The target is the transcription elongation factor GreAB from Oceanospirillales.

Target sequence: MNKTRLAEQLLNAVQNELTTMLGAVDQARDNAVHEQSKPENQYDTLALEAAYLAHGQSVRAAELQRQITVLKHFESVDFKCDSAVAVGAVVHLREHSNQLSQWLWVVPVAGGVELQFEEINVTTITSDAPLGRKVLGCYEGDEILLRLGSNEKCFEVVSVI

Starting minibinder: PRWMEILAEIREVAPRSGAADWLEEAAAYSSPGDAEQIFSQRLIQHLRERRRRIRRGEDPDAQ

Computed backbone of the complex, before any changes:
Amino acid sequence: MNKTRLAEQLLNAVQNELTTMLGAVDQARDNAVHEQSKPENQYDTLALEAAYLAHGQSVRAAELQRQITVLKHFESVDFKCDSAVAVGAVVHLREHSNQLSQWLWVVPVAGGVELQFEEINVTTITSDAPLGRKVLGCYEGDEILLRLGSNEKCFEVVSVI
Amino acid sequence: PRWMEILAEIREVAPRSGAADWLEEAAAYSSPGDAEQIFSQRLIQHLRERRRRIRRGEDPDAQ
């Protein structure tokens, strides 16, 4: 497993999301100013909503910057088949209901990012995400039950790398 | 958690969009803080888009 390539892809993905988010902040701020300057917008909530959106996007951009810093210092770790899942592990799950496989990479930040390793899609997950909390500390052969809202999914831990 | 409340609001205001289903599935992989940030922005964006469609006389729940 070449986790160095995964780490490069993840960092690049977060940097790209930051670039997109910074552009969205600028656009939302411009929209808010335009709507505030229109006579009919004096009594309209559109400018206020645009300002709230710009603020939320600014908060997200700051978090993405923090994640980039963390990822730049994240070192790859190899796991053995008798190792418990921890941060740095790649976990192969199989869902019982449909027999579909997922490969998860447990990372310190930036969960939910889809990456490619050779011809396999790898999804990042953090230890505090719902599925991350379930896989953390598991061994090969363990079963996991994930409940989100009204949905339940059952997985087998096929391998830990 | 806060992001579950936000998903419920998205389902209420945009029941036919499918956006809530996408985000719920993605939430399994994201920290609660990340999910809250993303879903809050999506909710506001959906409300703004819905209002624009109503002003145009369009289906407010179209994607």

All structures and effects on binding described here are computed predictions, not measurements.

The first design makes the change Y29S in the binder's second helix. Tyr29 rests against target Leu104, Thr123, Ile125 and Leu131, hydrogen-bonds to Gln102, and pairs its backbone with that of Gly112. The predicted effect of Y29S on binding is detrimental, so the starting design remains the running best. The variant cannot be placed reliably on the target, probably because serine is too small to cover this largely hydrophobic patch.

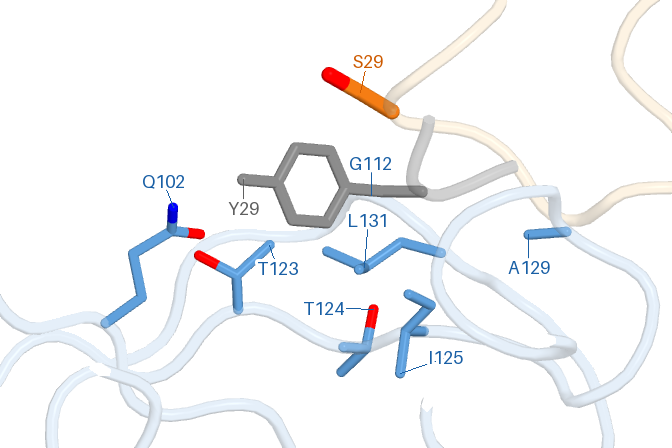
Y29S laid onto the earlier pose, with the old side chain in gray, the new one in orange, and target residues including Gln102, Thr123 and Leu131 in blue. These views use one predicted model apiece and draw its polar contacts as dashes; the text follows the consensus of the predictions, so the two can differ.

Y29V replaces the same ring, which lies against target Leu104 and Leu131, with a small branched side chain. For the binder carrying Y29V, predicted association is disfavored relative to the running best. No dependable binding mode emerges. Hydrophobic character alone seems insufficient without the reach and flat face of a ring.

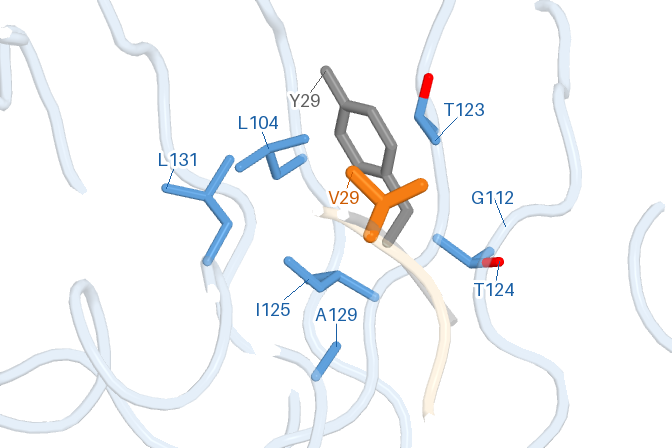
Y29V beside target Leu104, Thr123, Ile125 and Leu131.

W3F/I44H/R48V alters the binder's first and third helices. Trp3 touches target Leu148, and Ile44 touches target Leu53. Arg48 forms a salt bridge with target Glu35, hydrogen-bonds to the Leu46 backbone and contacts Ala50. The combination is predicted to be affinity-reducing. Its position on the target is uncertain. Lost hydrophobic and polar contacts may both contribute, but no single change can be blamed.

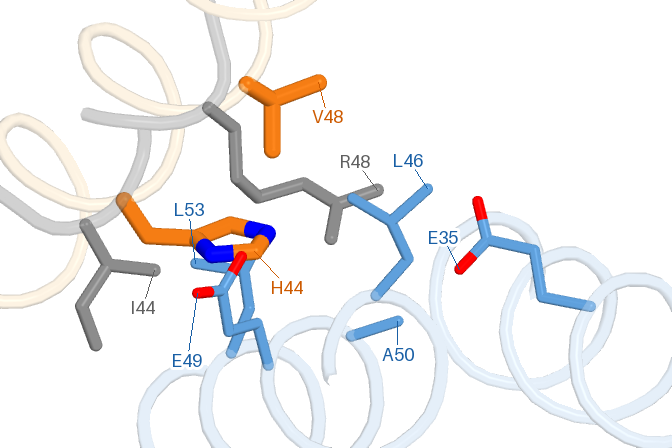
I44H and R48V laid onto the earlier pose, near target Glu35, Leu46 and Leu53.

D34N removes a charge early in the binder's third helix. Asp34 makes a salt bridge with target Arg60 and a hydrogen bond to Gln67, while lying near the like-charged Glu63. The computed binding outlook for D34N is negative, and the model finds no convincing complex. Asparagine keeps roughly the same shape, which suggests that the charge facing target Arg60 is what matters.

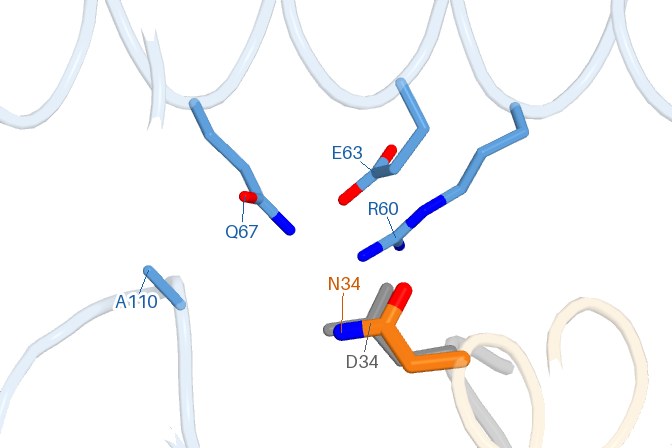
D34N with target Arg60, Glu63 and Gln67.

Q41I lies further along that helix, where Gln41 contacts target Leu53, Gly56 and Gln57 and hydrogen-bonds to the Gly56 backbone. The substitution greatly enhances predicted affinity and becomes the running best. Ile41 sits against target Met21, Gly56, Gln57 and Arg60. Binder Gln37 also gains contact with target Glu63, and binder Ile44 with target Tyr52. The glycine leaves a hollow on the target helix, and filling it with a compact nonpolar group probably outweighs the lost hydrogen bond.

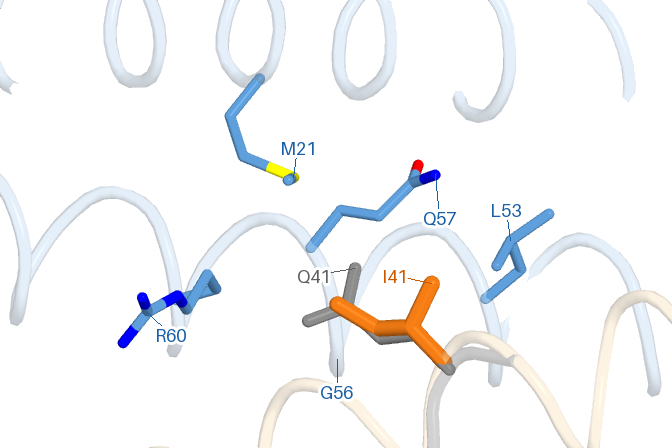
Q41I among target Met21, Gly56, Gln57 and Arg60.

D34L puts a hydrophobic residue in place of the binder aspartate that pairs with target Arg60 and Gln67. Its modelled effect on binding is strongly detrimental. No trustworthy arrangement of the two chains results. Leucine can supply neither the salt bridge nor the hydrogen bond, and likely suits this polar site poorly.

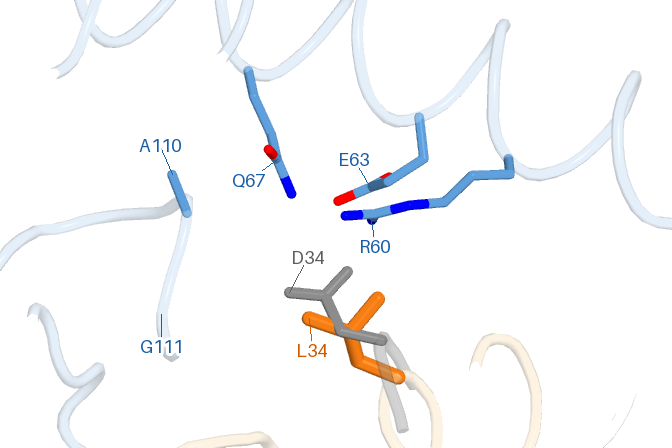
D34L near target Arg60, Glu63 and Gln67.

R48I changes a third-helix arginine that, in the running best, hydrogen-bonds to the backbone of target Leu46 and lies against Glu49 and Ala50. For the binder carrying R48I, predicted association is favored, and the change is carried forward. Ile48 contacts target Leu46, Glu49 and Leu53. Binder Arg51 now reaches target Asp44, and binder Arg55 forms salt bridges with target Glu35 and Asp44. Isoleucine plausibly fits the two leucines better, while another arginine serves the nearby acids.

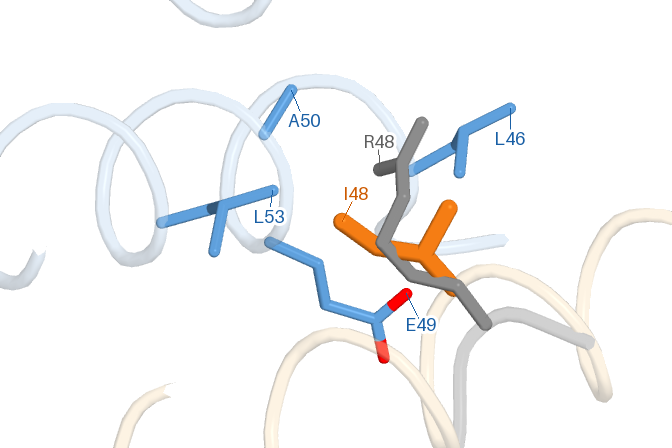
R48I with target Leu46, Glu49, Ala50 and Leu53.

P32D sits at the start of the binder's third helix, where Pro32 leans on target Asp128. The change is computed to be about affinity-neutral and is not kept. Asp32 makes no lasting contact with the target, so the proline's contact appears to contribute little.

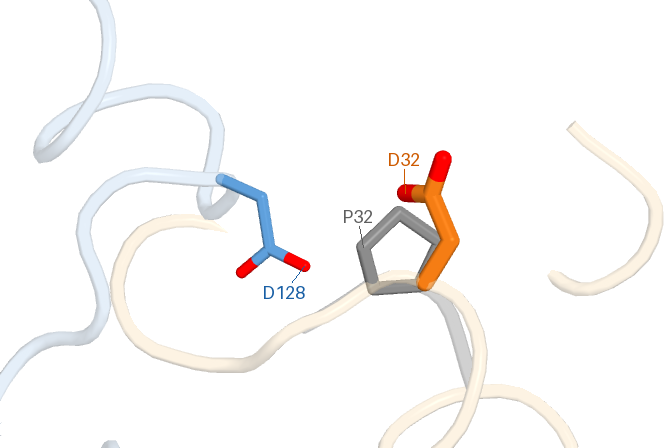
P32D and target Asp128.

Y29F removes the hydroxyl through which binder Tyr29 bonds to target Gln102. The predicted binding outlook is roughly neutral, and tyrosine stays. Phe29 touches target Gln102, Leu104, Thr123 and Leu131 and keeps the backbone bond with Gly112. Taken with the serine and valine results, this points to the ring as the important part of the side chain.

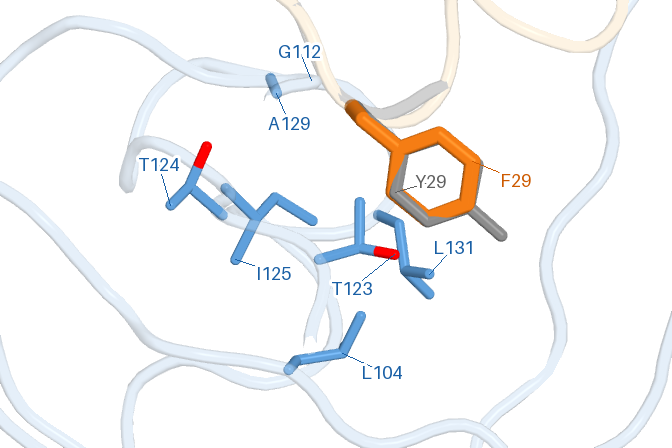
Y29F beside target Leu104, Gly112, Thr123 and Leu131.

Y29E/S31H/D34N spans the turn between the binder's second and third helices. Tyr29 covers the patch around target Leu104, Ser31 grazes target Thr126, Asp128 and Ala129, and Asp34 pairs with target Arg60. Together the substitutions sharply reduce predicted affinity, leaving the binder without a well-defined placement. Losing both the ring and the salt bridge is a plausible cause, given the single changes at those positions. The role of S31H is unknown.

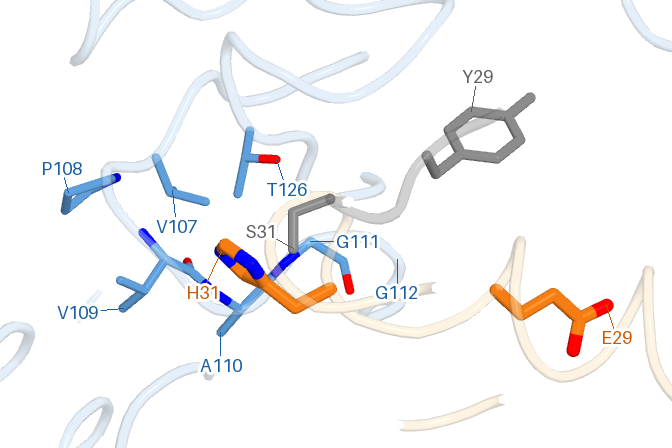
Y29E and S31H laid onto the earlier pose, near target Val107 through Gly112 and Thr126.

S30L/L47R/R51W combines a loop change with two in the third helix. Ser30 skims target Gly111, Thr126, Ala129 and Pro130, and Leu47 only just reaches target Glu49. Arg51 contacts target Asp44 and Leu46 and hydrogen-bonds to Thr45. The predicted effect on binding is favorable, and all three changes enter the running best. Binder Arg47 forms a salt bridge with target Glu49, Trp51 lies on target Thr45 and Leu46, and binder Leu30 remains in marginal contact. The charge pair and the broad aromatic surface may both help, but this design does not separate them.

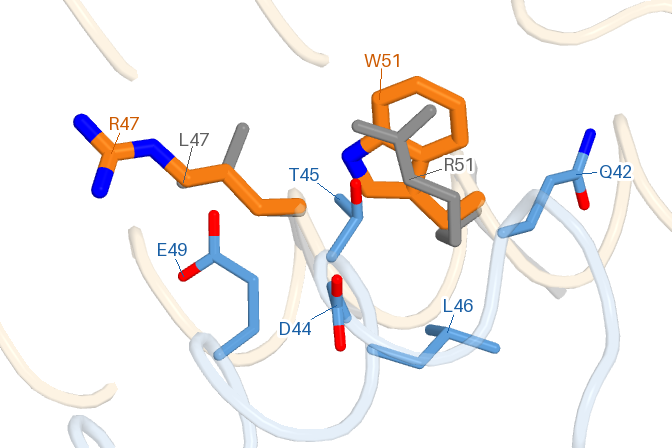
R51W and L47R with target Asp44, Thr45, Leu46 and Glu49.

I38D introduces an acid in the third helix, where binder Ile38 rests against target Arg60. For the binder carrying I38D, modelled association is strongly disfavored relative to the running best. The complex is too uncertain to show new contacts. Although an acid near arginine looks attractive, isoleucine probably covers the arginine's nonpolar stem, where a carboxylate would be costly to bury.

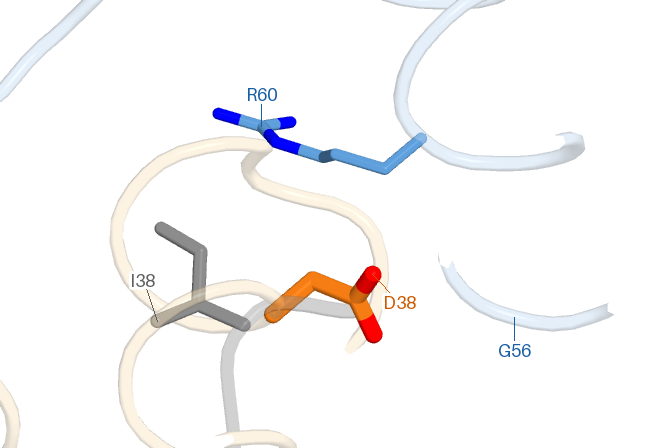
I38D laid onto the earlier pose, beside target Gly56 and Arg60.

A28E/D34N/I41V changes three interface residues of the binder. Ala28 shares a backbone hydrogen bond with target Leu131, Asp34 pairs with target Arg60, and Ile41 contacts target Met21, Gly56, Gln57 and Arg60. The set is predicted to be strongly affinity-reducing, and no reliable docking is found. D34N is unfavorable alone; the smaller valine and a glutamate near target leucines may add to the cost.

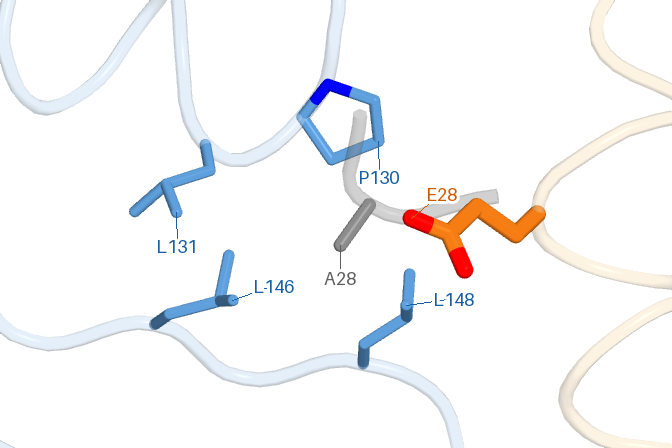
A28E laid onto the earlier pose, near target Pro130, Leu131, Leu146 and Leu148.

I41P places proline within the binder's third helix, where Ile41 covers target Gly56 and reaches Met21. The computed binding outlook is very negative. The model cannot settle on a bound position. Proline lacks the amide hydrogen that a helix relies on, so it likely distorts the helix as well as giving up the isoleucine's packing.

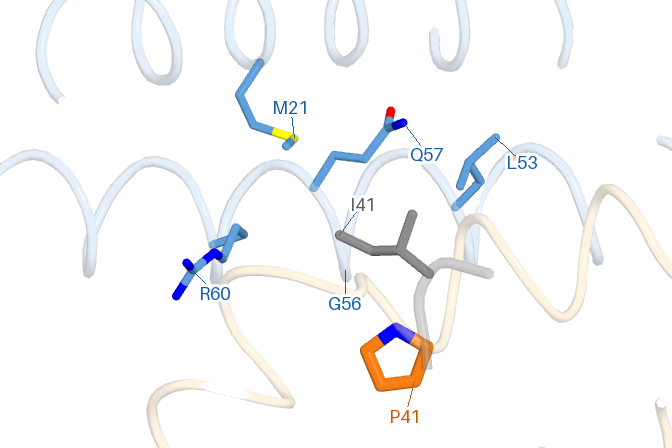
I41P laid onto the earlier pose, among target Met21, Gly56, Gln57 and Arg60.

A28I enlarges a second-helix alanine that meets target Leu131 through a backbone hydrogen bond. The substitution is about neutral for predicted affinity and is not carried forward. Ile28 keeps that bond and adds packing with target Leu131, Leu146 and Leu148. The contacts do not explain why this brings no gain.

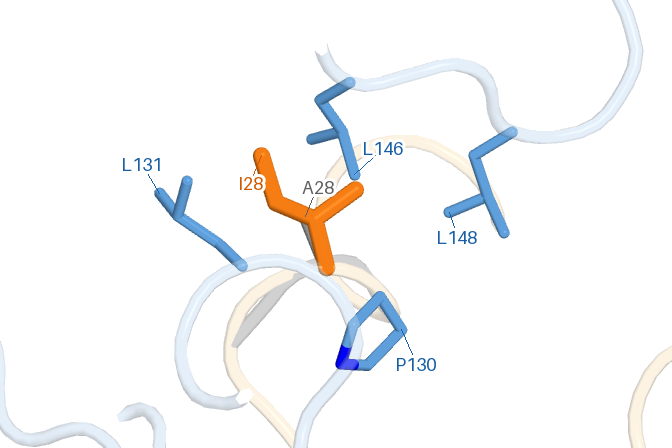
A28I with target Leu131, Leu146 and Leu148.

A27L/D34T/I48R includes a return to the starting arginine at binder position 48. Ala27 brushes target Pro130, Asp34 bonds to target Arg60 and Gln67, and Ile48 lies against target Leu46, Glu49 and Leu53. The predicted effect on binding is strongly detrimental. Leu27 makes only glancing contact with target Pro130 and Leu148, Thr34 hardly reaches target Arg60, and Arg48 recovers its bonds to target Glu35 and the Leu46 backbone. Binder Trp3, Pro32 and Ile41 lose touch with target Leu148, Asp128 and Met21, respectively. Such scattered losses suggest that the changes together shift the whole binder.

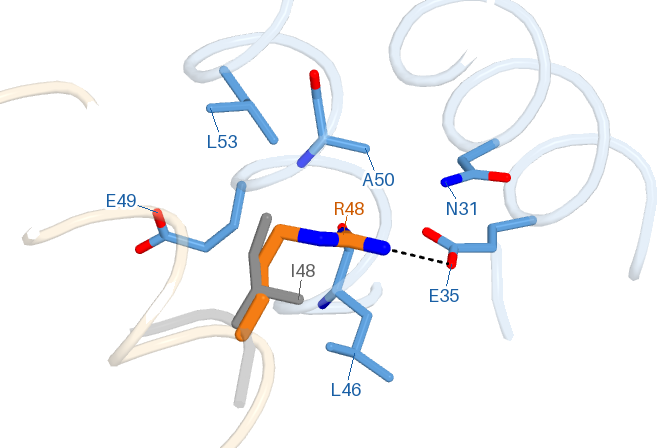
I48R near target Glu35, Leu46, Glu49 and Ala50.

W51Q removes the binder's indole ring from target Thr45 and Leu46. For the binder carrying W51Q, predicted association is on par with the running best, which keeps tryptophan. Gln51 still touches target Leu46. The large ring therefore seems unnecessary for the earlier gain from S30L/L47R/R51W.

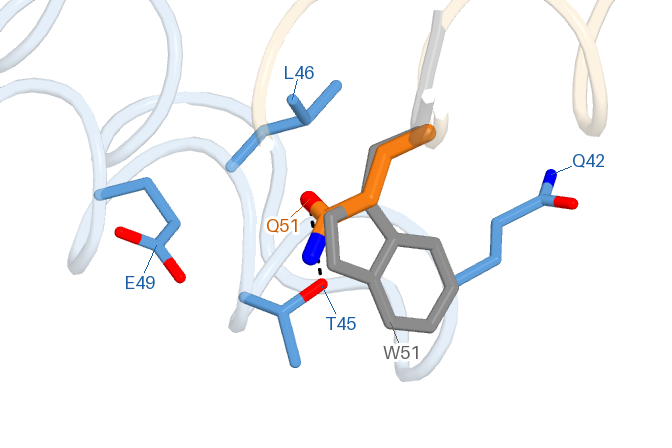
W51Q beside target Thr45 and Leu46.

Q45M alters a third-helix glutamine that contacts target Leu53. The change is modelled as roughly affinity-neutral and is not kept. Met45 touches the same leucine, while binder Arg47 loses its salt bridge with target Glu49. Small effects may cancel, or neither contact may matter much.

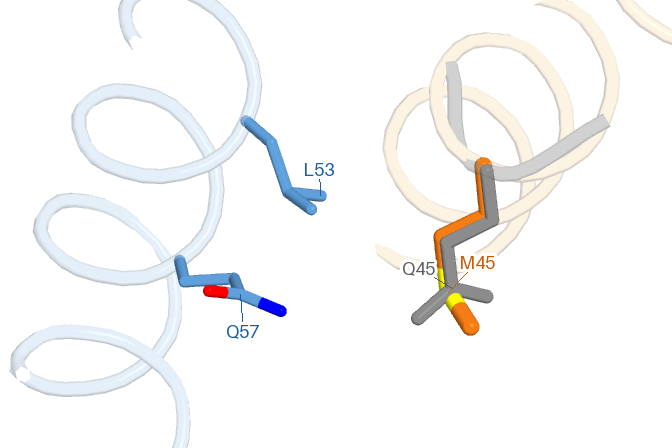
Q45M with target Leu53 and Gln57.

S40G removes a third-helix side chain that has no persistent contact with the target. The predicted binding outlook is about neutral, and serine stays. Gly40 makes no regular contact either, and any added flexibility in the helix appears to be tolerated.

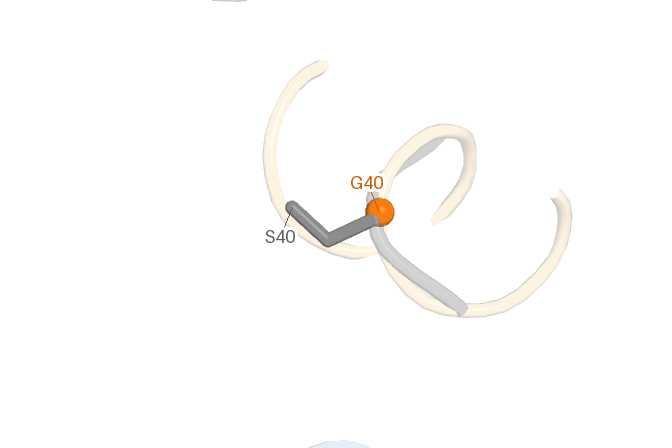
S40G, with no target residue close enough to be drawn.

The best design overall carries S30L/Q41I/L47R/R48I/R51W. It is predicted to bind far better than the start, and its interface is modelled with confidence.

Final sequence: PRWMEILAEIREVAPRSGAADWLEEAAAYLSPGDAEQIFSIRLIQHRIERWRRIRRGEDPDAQ

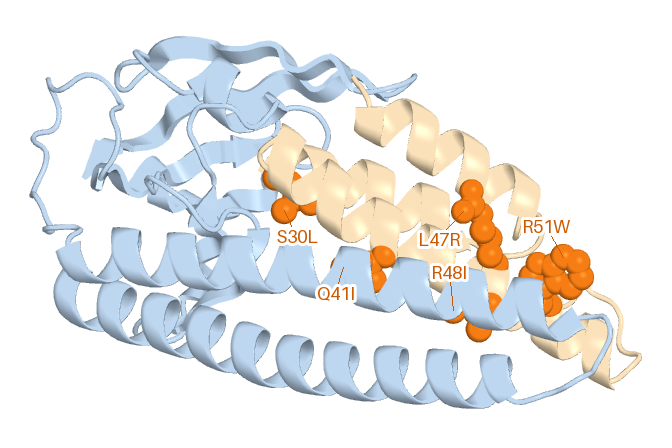
The whole final complex, with the target in pale blue, the binder in pale orange, and side chains that differ from the start as orange spheres.

The predictions favor a binder with an aromatic ring at position 29, either tyrosine or phenylalanine, against target Leu104, Thr123 and Leu131. Around target Arg60 they favor a negatively charged aspartate at binder position 34 and a nonpolar side chain at 38. Isoleucine at binder position 41, over target Gly56 and Met21, gives the clearest single gain, and isoleucine at 48 adds to it against target Leu46 and Leu53. Binder Leu30, Arg47 and Trp51 are favored as a group, although glutamine does about as well at 51.

Binder positions 28, 32, 40 and 45 tolerate the single changes tried without predicted benefit, so extra contact alone does not ensure improvement. The predictions argue against small side chains at 29, loss of the charge at 34, an acid at 38 and proline at 41.